Side-chain substitutions in a nanobody directed at a flavodoxin-like protein

The target was a flavodoxin-like domain-containing protein from Trichococcus, possibly represented here by a single domain. Its binding site consisted mostly of loops, with a short stretch of helix.

Target sequence: MEIGIIVHSLTGNTLSVAERLQERLAADGHDVEIEQIKTIGEENTNENNSANIKLKSYPDPQAHDLLIIAGPVRGASASPVLKHYFSQVGQFENKPTLLFVTEFFPFPWMGGKNALKQMTALCEEHGADVIGSGVINWKNPRRERQIEDLLQQFSELAARMDQKIK

Starting nanobody (VHH) sequence: QLQLVESGGGLVQPGGSLRLSCEASGFTFSSYPMGWYRQAPGKQRELVAFIQRNGIGGVADSVKGRFTISRDNAKNTVYLQMNSLRPEDTAIYYCAAFKVIRDEDTAYWGKGTPVTVSS

The predicted pose of the binder on its target:
């Protein structure tokens, strides 16, 4: 199955998880492409507005069979870069979609759950079928377990979707 | 200079309530996530409550249902409402501000306010 990972990564934490996910899903037999969204100019780490955001590219959310969207948590919210991306792309009706966020603080209730709720709503407003999601807490002592659980969950969900389209 | 000053601690009976306040100065308060930590004698400092700049947050499992965190950006103050207090809540309570939006892992601490729960 063709899988696209659209990722915003400020410090590399989100991208590193996406790369591990790409490796796992490729080992499962999927064709996986990471599309990192990057701003034109310097990213502002202190702002939660999208007024001046421009991206170098706007990956097509319909280009693959399964969509994975990931980004860092910013102020208990989805990243402004991802919010801007969603504002610029069209509908992706019934697209099976998986979501994850990376959050500096050690527990999902410190912002990551709210950011996922926002991303889920944005995806569903575009017609997506959100089938799973996760939070990676970078300062959690069991971060590696969170990542392995995410990899396992997404591998299982991708396998189920691959079976459905056959 | 960034300063955090806690107040509202003291001696209280089990089952009682206290409201801790932390007044901030020397920085843009509304831009910082805030938290409450506590340290009992002989123990490591532990997270009690956390609140993001937008008001999203919560409390640690050990105090869930009894403690509530809130913030007032107009007064540069974060609060910890502590209800149904127990002897195991006895500790020095510290206010914290976190500099995490600038790719730095820095916490700034107040001096602490002691809380004693005893009959």
């Amino acid at each position: 199955m063709e899988i696209g990972i659209i990722v915003h990564s400020l410090t590399g934490n989100t991208l590193s998880v996406a790369e591990r996910l790409q490796e796992r899903l490729a080992a499962d037999g999927h064709d996986v492409e990471i599309e990192q969204i990057k701003t034109i100019g310097e990213e502002n780490t202190n702002e939660n507005n999208s007024a001046n955001i421009k991206l170098k590219s706007y990956p097509d959310p319909q280009a693959h069979d399964l969509l994975i969207i990931a980004g860092p948590v910013r102020g208990a919210s989805a990243s402004p870069v991802l919010k801007h991306y969603f504002s610029q792309v069209g509908q992706f009706e019934n697209k099976p979609t998986l979501l994850f966020v990376t959050e500096f603080f050690p527990f999902p209730w410190m912002g990551g759950k709210n950011a996922l709720k926002q991303m889920t709503a944005l995806c569903e407003e575009h017609g997506a079928d959100v089938i799973g999601s996760g939070v990676i807490n970078w300062k959690n002592p069991r971060r590696e377990r969170q990542i392995e659980d995410l990899l396992q969950q997404f591998s299982e969900l991708a396998a189920r979707m691959d079976q459905k389209i056959k | 200079q960034l300063q955090l000053v806690e107040s509202g601690g003291g001696l209280v009976q089990p089952g009682g309530s206290l409201r801790l306040s932390c007044e901030a100065s020397g920085f843009t308060f509304s831009s910082y996530p805030m938290g409450w930590y506590r340290q009992a004698p002989g123990k490591q400092r532990e997270l009690v409550a956390f609140i993001q700049r937008n008001g999203i947050g919560g409390v640690a499992d050990s105090v869930k249902g009894r403690f509530t965190i809130s913030r007032d950006n107009a007064k540069n103050t974060v609060y910890l409402q502590m209800n149904s207090l127990r002897p195991e809540d006895t500790a020095i309570y510290y206010c914290a501000a976190f500099k995490v939006i600038r790719d730095e892992d820095t916490a700034y601490w107040g001096k602490g306010t002691p809380v004693t729960v005893s009959s």

All structures and outcomes described here were computed rather than measured, and real binding may differ. Residues are numbered sequentially along each chain, without an antibody numbering scheme.

In the starting model, the binder's CDR2 lay against target Gly75, Ala76, Phe105, Trp109 and Met110, while CDR3 mainly met target Phe104 and Phe105. Each candidate was made from, and compared with, the best design so far, called the working design.

The first candidate carried p.Asp103Asn/p.Ala107Leu in CDR3. Asp103 had rested against target Thr11, while Ala107 had no stable contact. The predicted interface was better than that of the start, and both substitutions were kept. Asn103 now met target Phe104, and Leu107 remained out of contact. Elsewhere, binder Ala60 reached target Trp109, while binder Pro33, Gln52 and Ile56 lost contacts. Neither substitution could be credited alone.

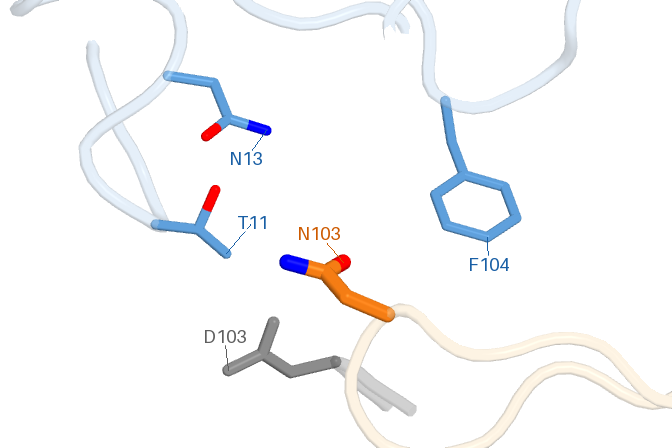
The p.Asp103Asn substitution, with the old side chain in gray, the new one in orange and target Thr11, Asn13 and Phe104 in blue. Here and below, any dashes link polar atoms that lie close in one sampled model; a bond that most other predictions lack is treated as absent in the text.

The pair p.Phe50Met/p.Asn54His altered CDR2, where Phe50 had nestled against target Phe105, Trp109 and Met110, and Asn54 had hydrogen-bonded to the backbone of target Gly75. Incorporating both was predicted to reduce affinity sharply. The binder could no longer be placed reliably on the target, perhaps for want of the aromatic ring, the amide or both.

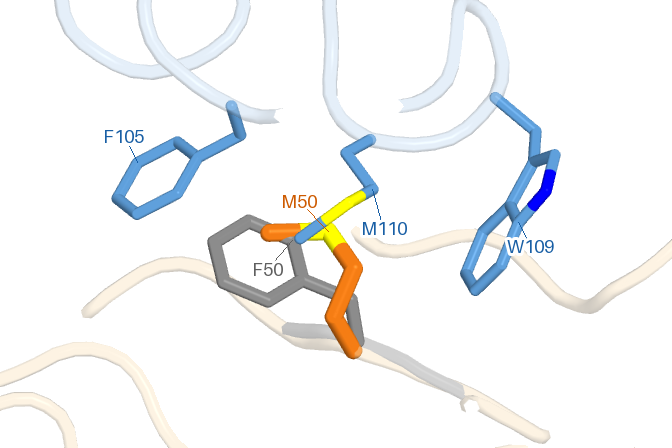
The p.Phe50Met substitution, overlaid on the earlier design's pose, with target Phe105, Trp109 and Met110.

The single substitution p.Asn54Val replaced the amide that bonded to target Gly75. Computed affinity fell far below that of the working design, and no dependable binding geometry emerged. A valine side chain cannot form hydrogen bonds, which suggested that this polar link mattered, although its branching might also have strained the loop.

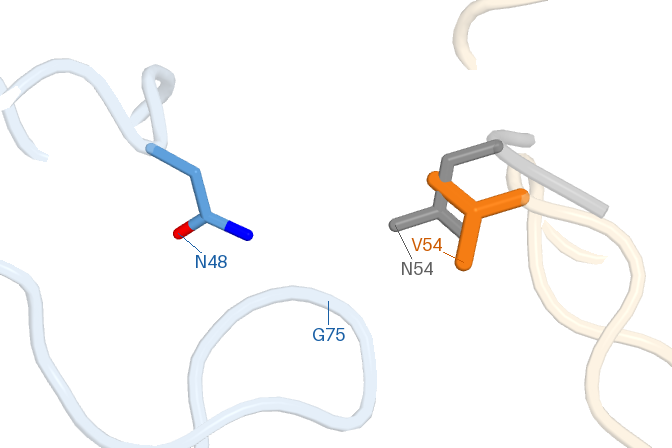
The p.Asn54Val substitution with target Asn48 and Gly75.

At the same position facing target Gly75, p.Asn54Gln lengthened the side chain by one methylene group. The prediction was that this probably made no real difference to affinity, and Asn54 stayed. Gln54 preserved the bond to the target backbone, so the amide appeared to matter more than its exact reach.

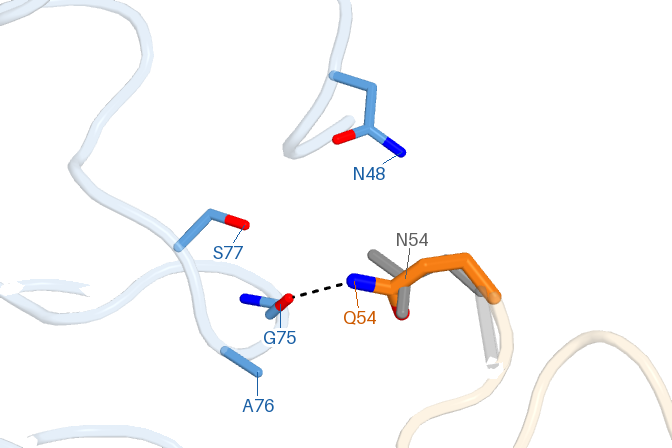
The p.Asn54Gln substitution with target Asn48, Gly75, Ala76 and Ser77.

The next candidate was p.Gln52Val/p.Asn103Phe. Gln52 in CDR2 had lain against target Gly75 and Ala76, and Asn103 in CDR3 against target Phe104. The modelled interface was far worse than that of the working design. The complex was too uncertain for contacts to be read, and the loss could not be assigned to either hydrophobic replacement.

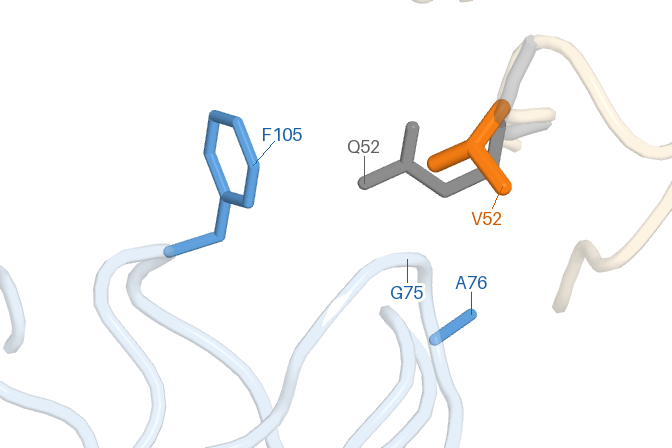
The p.Gln52Val substitution, overlaid on the earlier design's pose, with target Gly75, Ala76 and Phe105.

In p.Gln52His/p.Phe98Tyr, the same glutamine changed together with a CDR3 ring that touched target Phe105. Incorporating the pair was expected to leave affinity about the same, and it was not carried forward. His52 touched target Gly75 but not Ala76, and Tyr98 stayed against target Phe105. Keeping one position polar and the other aromatic probably preserved the essential chemistry.

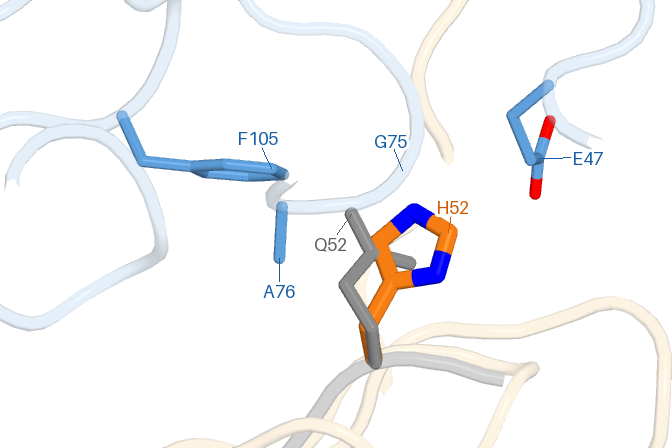
The p.Gln52His substitution with target Glu47, Gly75, Ala76 and Phe105.

With p.Phe50Ser, a small polar residue replaced the CDR2 ring that met target Phe105, Trp109 and Met110. This variant's predicted affinity was greatly decreased relative to the working design, and its position on the target was unresolved. Serine presumably could not cover the hydrophobic cluster, implying that Phe50 served as an anchor.

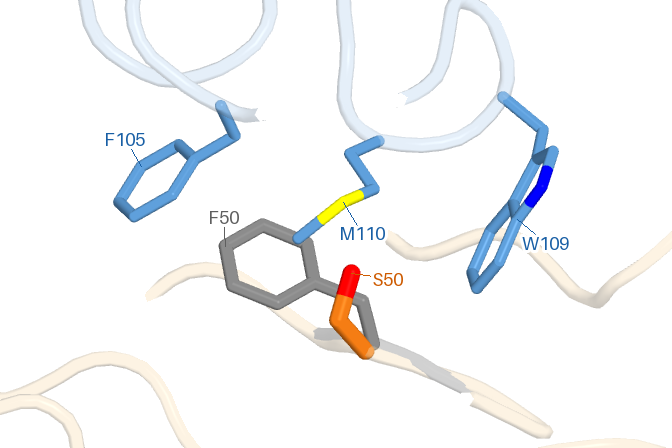
The p.Phe50Ser substitution, overlaid on the earlier design's pose, with target Phe105, Trp109 and Met110.

Further along CDR2, p.Gly58Leu added a side chain where glycine had only grazed target Trp109. The modelling pointed to a probable gain in affinity, and this candidate became the working design. Leu58 settled against target Trp109 and Met110, likely filling vacant space and burying more nonpolar surface.

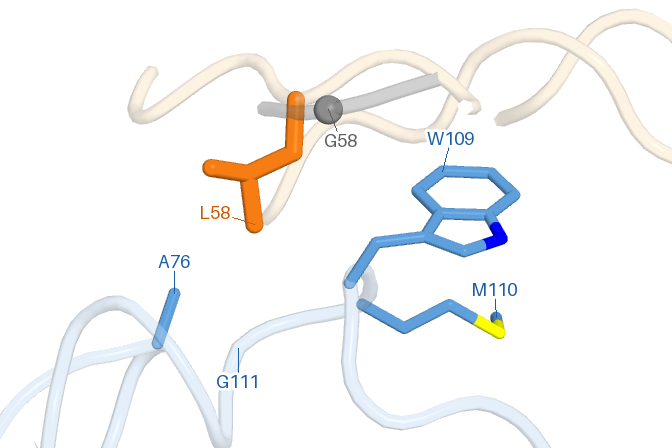
The p.Gly58Leu substitution with target Ala76, Trp109, Met110 and Gly111.

In CDR3, p.Asp105Tyr replaced an aspartate that touched target Phe104 and formed a salt bridge with target Lys139. The predicted interface was far better than that of the working design, and the substitution was adopted. Tyr105 lay against target Phe104, Phe105, Pro106 and Lys139, and binder Asn103 gained a backbone hydrogen bond to that lysine. The broad packing of the ring, with the added bond, apparently outweighed the aspartate's charge pairing.

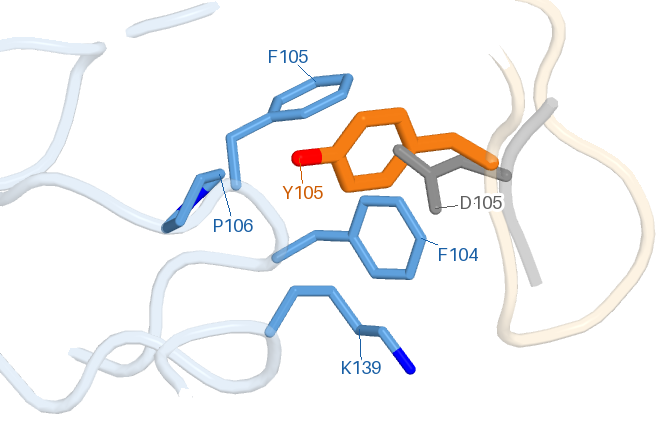
The p.Asp105Tyr substitution with target Phe104, Phe105, Pro106 and Lys139.

The CDR1 substitution p.Pro33Val changed a proline that brushed target Phe105. Incorporating it was predicted to reduce affinity, so Pro33 remained. Val33 made no persistent contact. So marginal a change in contacts did not explain the loss, though proline may have helped to shape the loop.

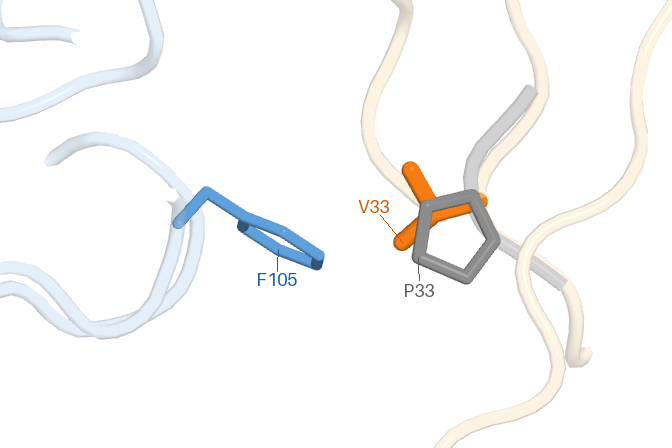
The p.Pro33Val substitution with target Phe105.

Next, p.Gln52Ile replaced the CDR2 glutamine, which by then touched only target Gly75. The variant's computed affinity was lower than that of the working design. Ile52 reached both target Gly75 and Ala76, but binder Asn54 lost its hydrogen bond to Gly75. A branched, nonpolar side chain here may have disturbed the neighbouring polar link.

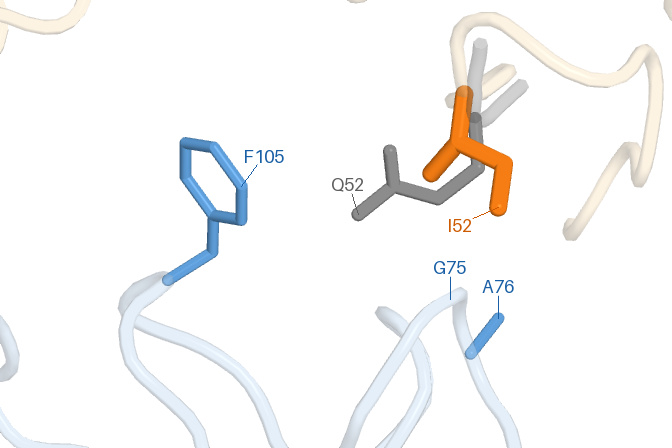
The p.Gln52Ile substitution with target Gly75, Ala76 and Phe105.

The adjacent p.Arg53His changed a CDR2 residue with no regular partner on the target. The predicted affinity showed no real difference, and Arg53 was retained. His53 also lacked a stable contact, consistent with a position that contributed little directly.

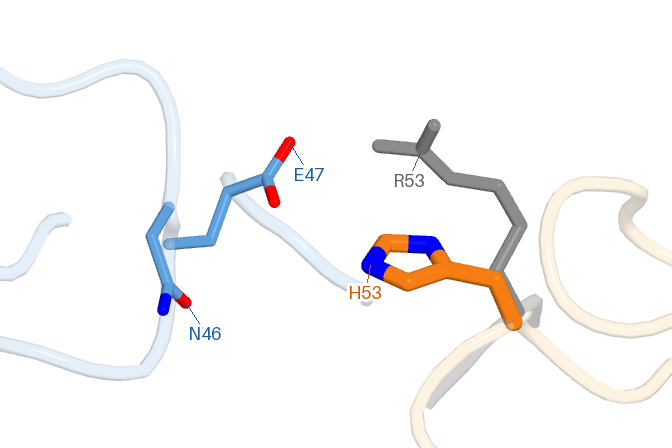
The p.Arg53His substitution with target Asn46 and Glu47.

The candidate p.Tyr105Gln put a flexible amide in place of the CDR3 ring lying against target Phe104, Phe105, Pro106 and Lys139. Its modelled interface was far worse than that of the working design. Gln105 reached only the two phenylalanines, and a salt bridge from binder Glu104 to target Lys139 disappeared. A new bridge from binder Arg53 to target Glu47 evidently did not compensate. The ring probably both covered the patch and steadied the neighbouring contacts.

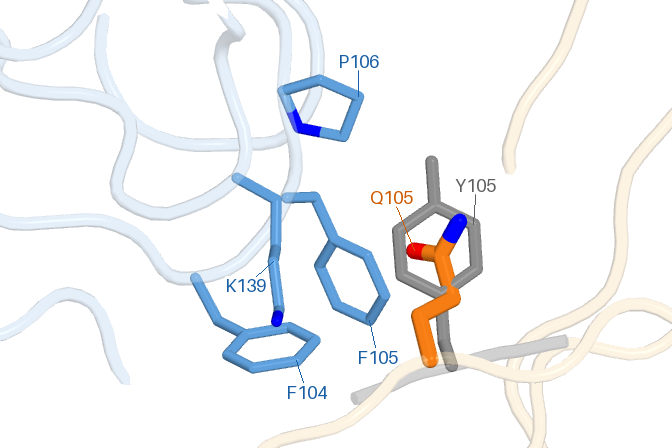
The p.Tyr105Gln substitution with target Phe104, Phe105, Pro106 and Lys139.

In p.Asn54Asp/p.Tyr105Leu, that tyrosine changed along with the CDR2 asparagine bonded to target Gly75. Incorporating the pair was expected to reduce affinity greatly. Leu105 kept target Phe104, Phe105 and Pro106 but lost Lys139, and Asp54 had no lasting contact. Binder Gln52 and Ile56 came away from target Gly75 and Ala76, and binder Glu104 lost its salt bridge. Aspartate's inability to donate a side-chain hydrogen bond and leucine's shorter reach were both plausible causes, but could not be separated.

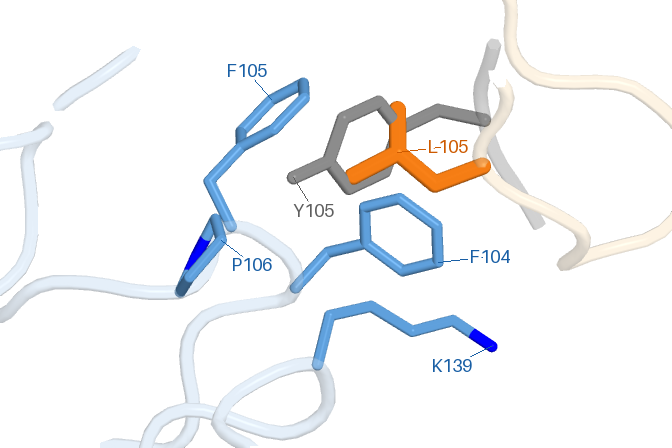
The p.Tyr105Leu substitution with target Phe104, Phe105, Pro106 and Lys139.

The substitution p.Gln52Glu turned the CDR2 amide resting on target Gly75 into a carboxylate. The prediction indicated probably no real change in affinity, and Gln52 stayed. Glu52 touched target Gly75 and Ala76. Taken with the other variants at this position, the result suggested that a polar side chain without branching near the backbone mattered more than charge.

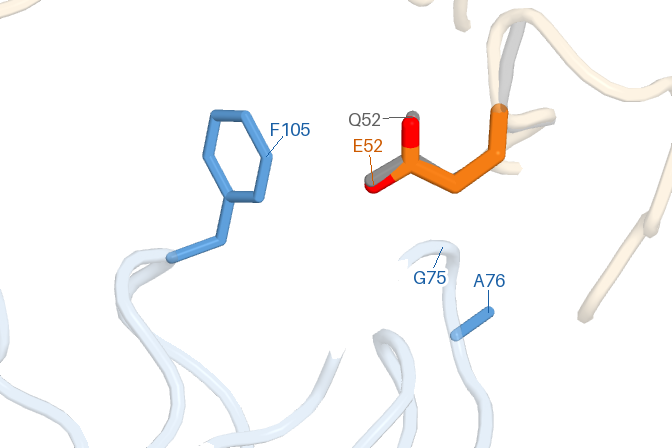
The p.Gln52Glu substitution with target Gly75, Ala76 and Phe105.

The best design of the series carried p.Gly58Leu/p.Asp103Asn/p.Asp105Tyr/p.Ala107Leu. Its interface was modelled with confidence and was predicted to be far better than that of the start.

Final nanobody sequence: QLQLVESGGGLVQPGGSLRLSCEASGFTFSSYPMGWYRQAPGKQRELVAFIQRNGIGLVADSVKGRFTISRDNAKNTVYLQMNSLRPEDTAIYYCAAFKVIRNEYTLYWGKGTPVTVSS

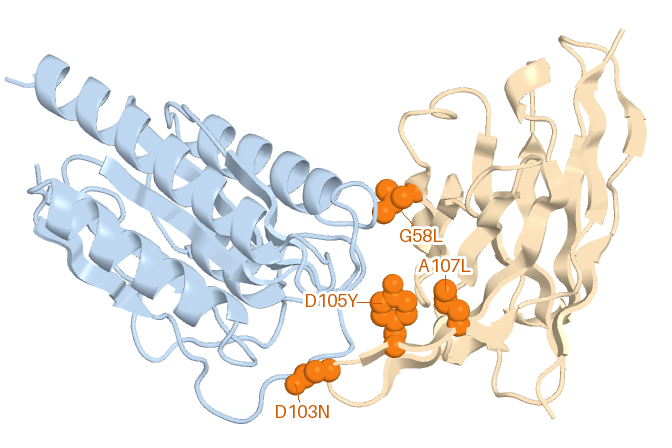
The whole final complex, with the target in pale blue, the binder in pale orange and side chains that differ from the start as orange spheres.

Overall, the predictions favored a binder that covered the target's hydrophobic loop with large aromatic and aliphatic side chains. Binder Phe50 spanned target Phe105, Trp109 and Met110, with binder Leu58 and framework Leu47 also covering the last two. Binder position 105 did best with tyrosine, which reached from target Phe104, Phe105 and Pro106 to Lys139. Binder Val100 and an aromatic residue at position 98 completed this packing. Salt bridges joined binder Glu104 to target Lys139 and binder Asp61 to target Lys113, though neither was tested directly.

Beside target Gly75, the predictions favored polar chemistry: an amide at binder position 54 to bond with the backbone, and glutamine, glutamate or probably histidine at position 52. They argued against branched hydrophobic residues at those two positions, against giving up the rings at binder positions 50 and 105, and against exchanging binder Pro33 for valine.